Researcher: The target is the cAMP-binding domain of a Eubacteriales protein, either CRP or a regulatory subunit of cAMP-dependent protein kinases.

Target sequence: MEIINYIDNIKISSLFKSFTKDDLINLFSKIPYEIKKYHKGDIILSEDDSCDTLNLILDGIIEIQKIDSSGKVLSIAEFKKGDIFGEMLIFSDKNTSPINVIAKNNTIVLHINKISVIKLCQSNSEFLLEFLRILSNKAMILNLKLKEVTLKTIRQKICEYILAQYEKQNSFEIKINMTKKDWADKIGVQRPSLSRELIKMKYDGIIDYDKDIIKIKDLELLKSFV

Starting minibinder sequence: GFSKPSKEQLNEVADEMEDVANKTGDHYLFLLLVAHFTYIIYLALMDVKDNGGSEENYQEIKGKFEQGMKLLMAVLTDKKVDQKEITRQARKII

Predicted structure:
């Protein structure tokens, strides 16, 4: 049975680490799967294609790419043996890929359909617990990325306002003629988020503040966010 | 690869993920939210086990964890679930 040749590779994944060799042989005798080999540059998953499988990298390296309208390749991430991809797509309302997955070298991938993943979760509590842990870590990573984008966007809005006032008031000391609530409403953010970002900008050496006065500490850094 | 997050960090992530999941209605984001709530309970269960909580407290948290796992399985099986009701139930468990 083909799976026998890949037992050690499968067990690199935390999802299957607790399975014995006999457990894996028995499992994969009962569920459909596909092991595919790819060469450097092969497309494993194309943008706009459906993804119906959870995909485990048994060997090699893959790259997540976005191709822009000019044909330029943007490299987003790299995954290696033991990593999984595709779980976002098989459990999403839209299962079409927003990106390309490319083999960076000779790569071997185990493809497991959604129904089989669910069956594994139903029949094996250790698999389900590890899948739970993986999903929670992805939630944490997504939250960190959302905070980074939101804080940058909030910071950009703050910097745009301060720079406009700098030019209007012709001063490194900017008087803010409104409440924090009114300012937050004006730039389309929550008041607590505005307050937190002002504190971070002070810590980063961009500004200082005292009540209703903002002091510009580093004008060039302030401009770099606009 | 994160260091162990605080309970406050985990709850903040839950709040922010709930807002995004509700605004988009995307099933994967909802799955992530339920998984995150259930994992918070799992960490609490392990803390009680490792650091000497009462047996009564352990069994209470274990019951909450088992409810979270049931909610996770409901979401995974693509049943059309009321996302707001499931979120409310998950919040009650935490």

Every structure and effect discussed here is predicted, and none comes from measurement.

Should I prioritize Q9R+M69V when choosing which binders to make?

Modeller: Yes, prioritize it; predicted binding rises. Binder Q9, in helix 1, has no steady partner, whereas the longer R9 hydrogen-bonds to target N143, despite the like charge of target K147 nearby. In binder helix 3, V69 keeps methionine's contact with target L128. The new hydrogen bond may explain the gain, but the replacements come together and other contacts shift too. This mutant becomes the parent sequence.

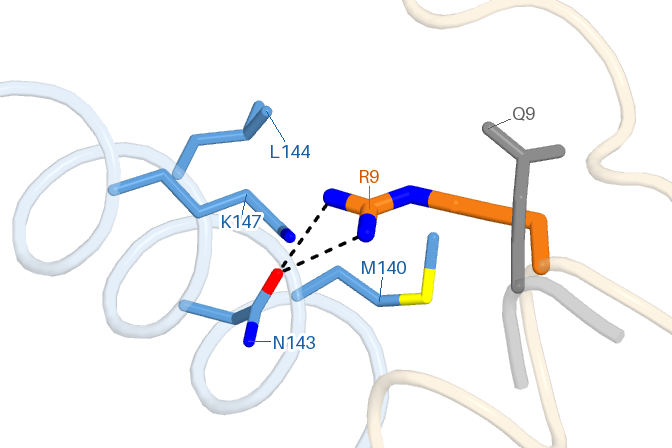
Q9R beside target N143 and K147, with the old side chain gray, the new one orange and target residues blue. The close-ups each come from a single predicted structure, whose polar contacts are dashed; the discussion ignores those that don't recur across predictions.

Researcher: Any binding penalty from V69S+K79A?

Modeller: Yes, a large predicted penalty. Binder V69 rests against target L128, which the small, polar serine only grazes. Binder K79, in a loop, hydrogen-bonds to the backbone of target S92, while alanine makes no lasting contact. Either loss could matter.

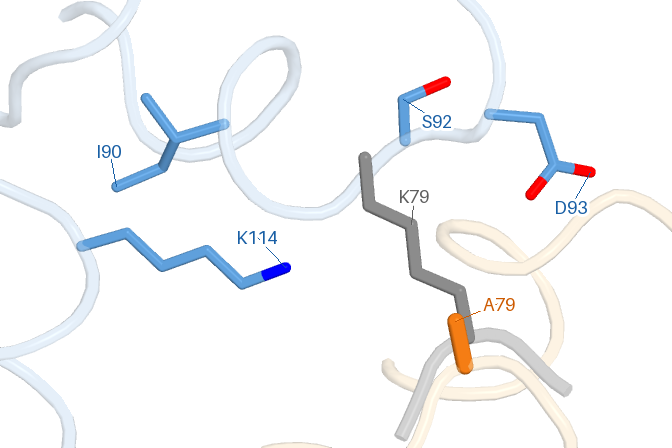
K79A near target S92, D93 and K114.

Researcher: What's G25K+H36L likely to do to binding?

Modeller: Likely diminish it greatly. In the parent sequence, loop residue G25 just brushes target D93, while H36, in helix 2, hydrogen-bonds to target S136 and lies against A139 and M140. The mutant cannot be placed reliably on the target, so its contacts are unknown. Leucine cannot form that hydrogen bond, and lysine may restrict a loop that glycine leaves flexible.

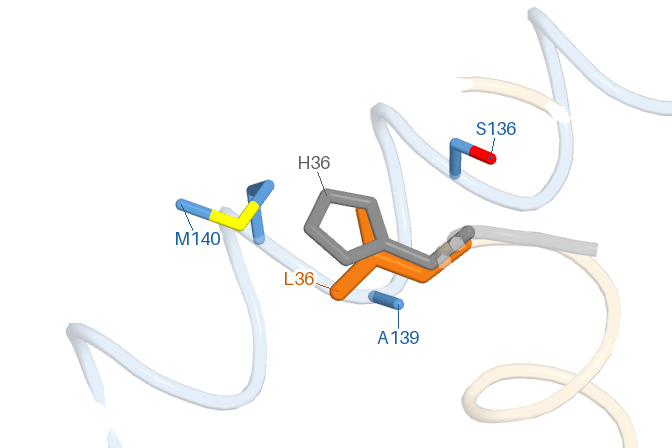
H36L with target S136, A139 and M140.

Researcher: Could you give me your best estimate of whether Y39D+Y42R strengthens, weakens or preserves binding to the target?

Modeller: Weakens it sharply, by this estimate. Both tyrosines sit in binder helix 2, where Y39 covers target L132, R133 and S136, and Y42 meets target L129. No dependable complex emerges for the mutant. I infer that charged groups are poor substitutes for aromatic rings over those leucines.

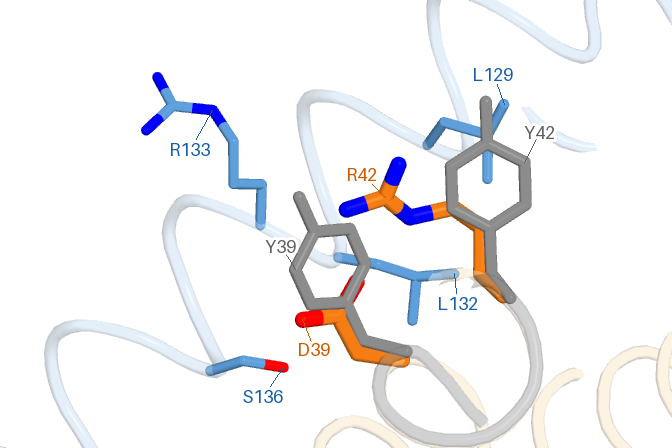
Y39D+Y42R with target L129, L132, R133 and S136.

Researcher: Should I prioritize L10V+K79R?

Modeller: No, deprioritize it; predicted binding falls. Binder L10, in helix 1, skims target M140, and the shorter valine has no steady contact. Binder R79 keeps the positive charge but trades lysine's hydrogen bond to target S92 for a glancing contact with D93. Binder E16 also loses its salt bridge to target K147. These losses may outweigh the contacts that binder R9 and E12 gain.

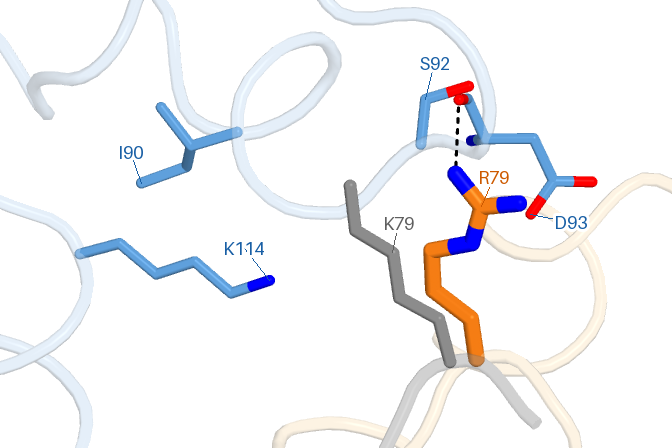
K79R near target S92, D93 and K114.

Researcher: Any binding penalty from Y42E+V69R?

Modeller: Yes, a heavy one is predicted. Binder Y42 and V69 lie against the adjacent target leucines L129 and L128, respectively. How the mutant would sit is uncertain, but covering that nonpolar patch with charges would probably strip water from them with little compensation.

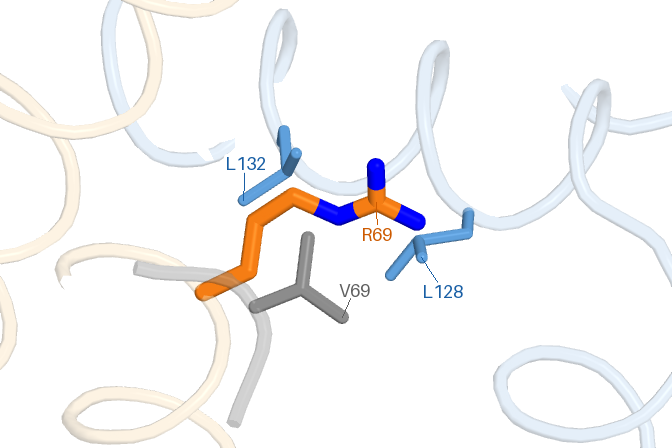
V69R laid onto the parent's pose, beside target L128 and L132.

Researcher: What's Y28F+L32Y likely to do to binding?

Modeller: Likely diminish it. In binder helix 2, F28 still touches target M88 and S92 but lacks the hydroxyl that bonds Y28 to target E87. Binder Y32 takes over hydrogen bonding to E87, keeps leucine's contacts with target L135 and A139, and adds M88, K138 and L142. Elsewhere, binder E12 loses its salt bridge to target K147, and binder P5 and V13 lose some packing. The bulkier residue may gain local contacts at the expense of the overall fit.

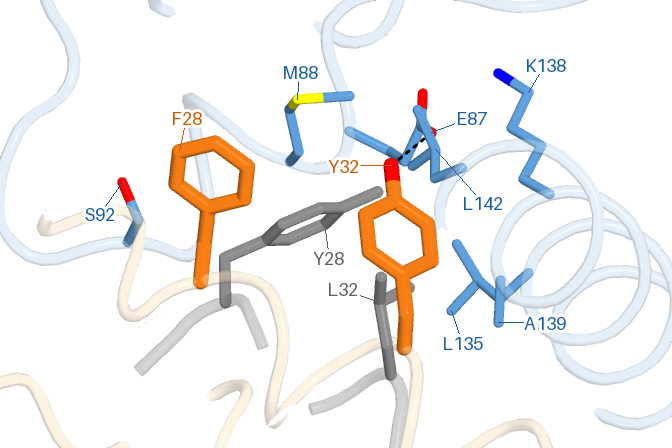
Y28F+L32Y with target E87, M88, L135 and A139.

Researcher: What's your best estimate for L32K+Y42I: stronger, weaker or preserved binding?

Modeller: Much weaker, by this estimate. Binder L32 nestles against target L135 and A139, and binder Y42 against target L129. The mutant has no trustworthy bound arrangement. Lysine would bring charge into a nonpolar contact, and isoleucine, though hydrophobic, may lack the ring's reach.

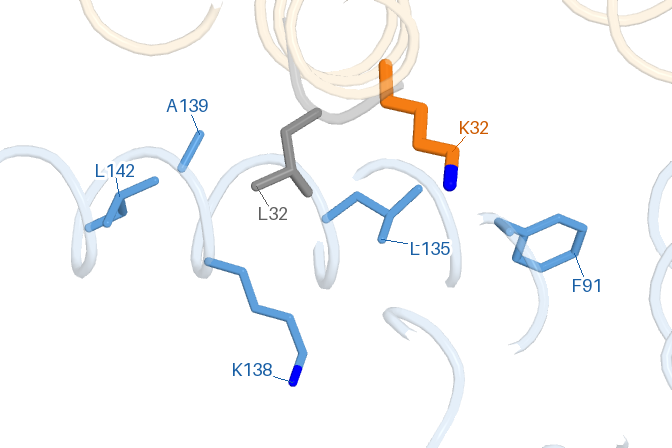
L32K laid onto the parent's pose, near target L135, K138 and A139.

Researcher: Should E12L+M73R be a priority to make?

Modeller: No; computed binding falls steeply. Binder E12, in helix 1, forms a salt bridge with target K147, and binder M73, in helix 3, leans on target C121 and Q122. The new contacts cannot be assigned with confidence. Leucine cannot keep the salt bridge, and arginine may fit poorly where the uncharged methionine sits.

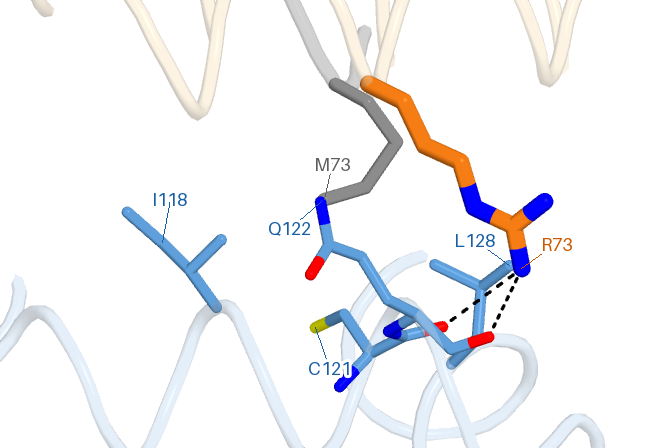
M73R with target I118, C121, Q122 and L128.

Researcher: Any binding penalty from F2I+L76D?

Modeller: Yes, a severe predicted penalty. F2, in the binder's opening loop, has no steady contact in the parent sequence, whereas L76, in helix 3, presses against target F91 and C121. The mutant's placement is unresolved. Aspartate on that hydrophobic surface is the likelier cause, though it is not tested alone.

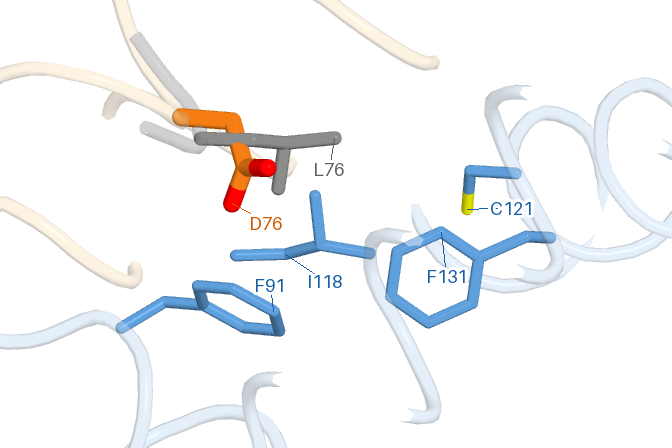
L76D laid onto the parent's pose, among target F91, I118, C121 and F131.

Researcher: What's Y28M+H36N likely to do to binding?

Modeller: Likely diminish it substantially. Binder M28 touches target M88, F91 and S92 but gives up tyrosine's hydrogen bond to E87. Binder N36 retains the hydrogen bond to target S136 yet loses histidine's packing against A139 and M140. The bond from binder R9 to target N143 also disappears. Keeping the hydrogen bond at position 36 is not enough in this pair, so ring shape may matter too.

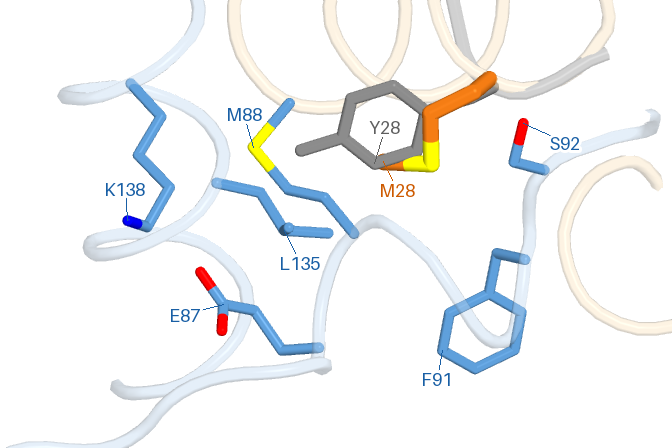
Y28M with target E87, M88, F91 and S92.

Researcher: By your best estimate, does V13I+Y42D strengthen, weaken or preserve binding?

Modeller: Weakens it greatly, by this estimate. Binder V13, in helix 1, fits against target A139, M140 and N143, while binder Y42 covers target L129. With no reliable complex to inspect, I suspect the aspartate beside that leucine, although isoleucine's extra carbon could also cause crowding.

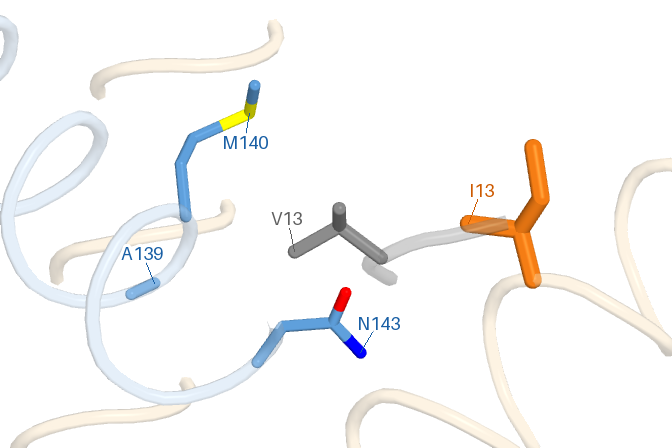
V13I laid onto the parent's pose, beside target A139, M140 and N143.

Researcher: Should I prioritize L72F+L76M?

Modeller: Yes, prioritize it; predicted binding rises. Both positions are in binder helix 3. L72 contacts target L132, while F72 also reaches target L128, F131 and L135. Binder M76 keeps leucine's contacts with target F91 and C121 and adds I118 and F131. A broad ring and a long, flexible side chain appear to fill this hydrophobic surface more fully, though neither can be credited alone. This mutant becomes the parent sequence, with Q9R+M69V retained.

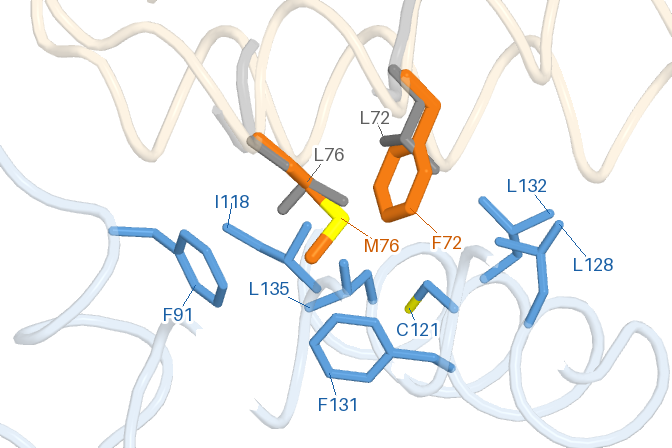
L72F+L76M with target F91, I118, C121, L128, F131, L132 and L135.

Researcher: Any binding penalty from H36W+Y39E?

Modeller: Yes, a large one is predicted against the new parent sequence. Binder H36 hydrogen-bonds to target S136, and binder Y39 spans target L132, R133 and S136. No convincing arrangement appears for the mutant. Tryptophan may be too bulky for histidine's site, while glutamate removes aromatic cover from the leucine.

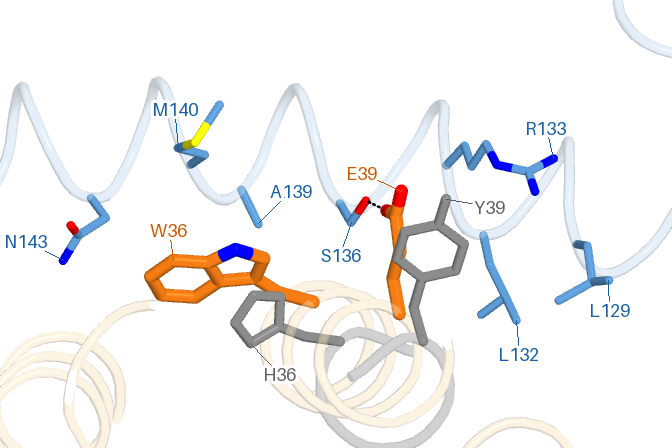
H36W+Y39E with target L132, R133, S136, A139 and M140.

Researcher: What's Y39E+Y42W likely to do to binding?

Modeller: Likely diminish it severely. The binder's tyrosines cover target L129, L132, R133 and S136, and where their replacements would lie is unclear. Keeping an aromatic ring at binder position 42 does not rescue this pair; the glutamate, the larger ring or both may be responsible.

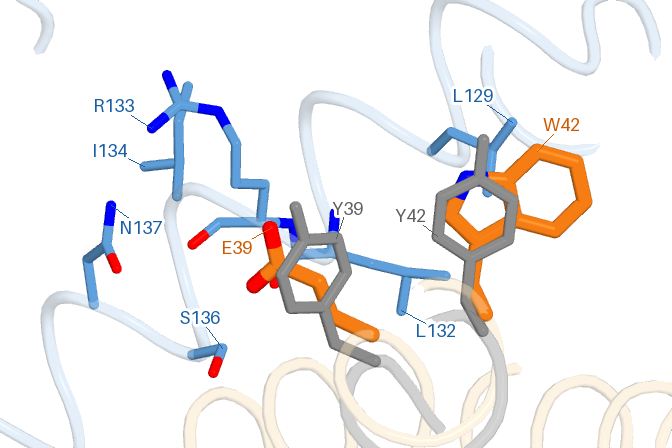
Y39E+Y42W laid onto the parent's pose, near target L129, L132, R133 and S136.

Researcher: Could you estimate whether D26N+M76K strengthens, weakens or preserves binding?

Modeller: Weakens it sharply, by this estimate. Binder loop residue D26 hydrogen-bonds to target S92, close to the like charge of target D93. Binder M76 sits among target F91, I118, C121 and F131. The mutant's contacts are uncertain, but any repulsion that asparagine relieves is plausibly outweighed by lysine's charge in that hydrophobic site, echoing the mutant carrying L76D.

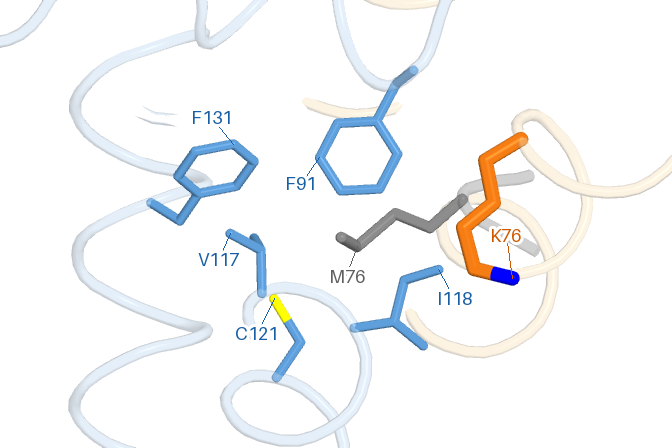
M76K among target F91, I118, C121 and F131.

Researcher: Should I put G25K+Y39E high on my list?

Modeller: No, deprioritize it; predicted binding falls a long way. Binder K25, like glycine, only grazes target D93. Binder E39 still touches target R133 and S136 and even gains a hydrogen bond to S136, but it loses tyrosine's contact with L132. Binder F2, P5 and R9 lose contacts as well. Uncovering that leucine would fit every mutant with an acid at position 39, though each carries another replacement.

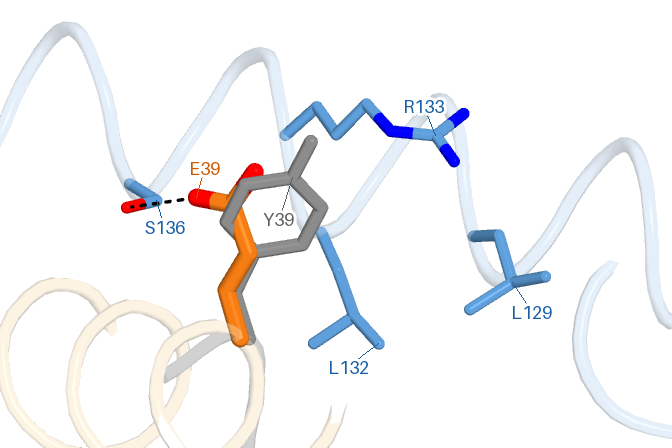
Y39E with target L129, L132, R133 and S136.

Researcher: Which sequence ranks highest overall?

Modeller: The one carrying Q9R+M69V+L72F+L76M. Its predicted binding is far better than that of the start, and its interface is modelled with confidence.

Final sequence: GFSKPSKERLNEVADEMEDVANKTGDHYLFLLLVAHFTYIIYLALMDVKDNGGSEENYQEIKGKFEQGVKLFMAVMTDKKVDQKEITRQARKII

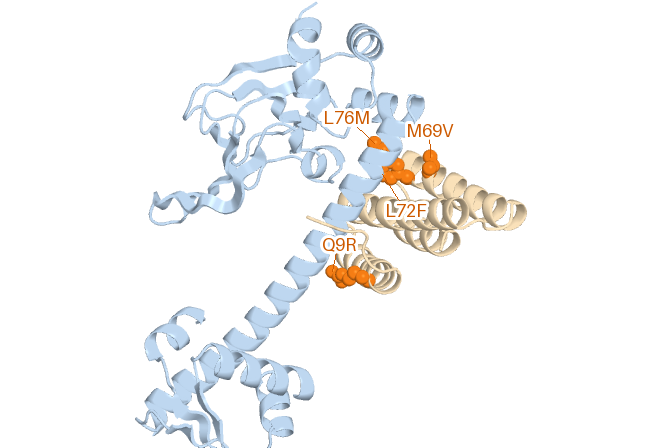
The whole final complex, with the target pale blue, the binder pale orange and the Q9R+M69V+L72F+L76M side chains as orange spheres.

Researcher: What does this target want from a binder?

Modeller: The predictions favor a well-filled hydrophobic core with specific polar contacts around it. Since the replacements all come in pairs, preferences at single positions are inferences.

Binder helix 3 does best with uncharged, hydrophobic side chains: V69 against target L128, an aromatic F72 across target L128, F131, L132 and L135, and flexible M73 and M76 around target C121, with M76 extending to target F91 and I118.

In binder helix 2, the favored residues are L31 and L32 against target L135, and Y39 and Y42 over target L132 and L129. Binder Y28 and H36 each combine ring packing with a hydrogen bond, to target E87 and S136 respectively.

In binder helix 1, V13 supplies a compact nonpolar contact with target A139 and M140. Binder R9 and E16 hydrogen-bond to target N143, and the binder's acidic E12 and E16 pair with target K147. Lysine is favored at binder position 79, where it reaches the backbone of target S92.

Above all, the predictions argue against charge at binder positions 32, 39, 42, 69, 73 and 76. They also call for caution with conservative swaps that give up a hydrogen bond, such as Y28F or K79R, and with added bulk that gains contacts in one place while costing them in another.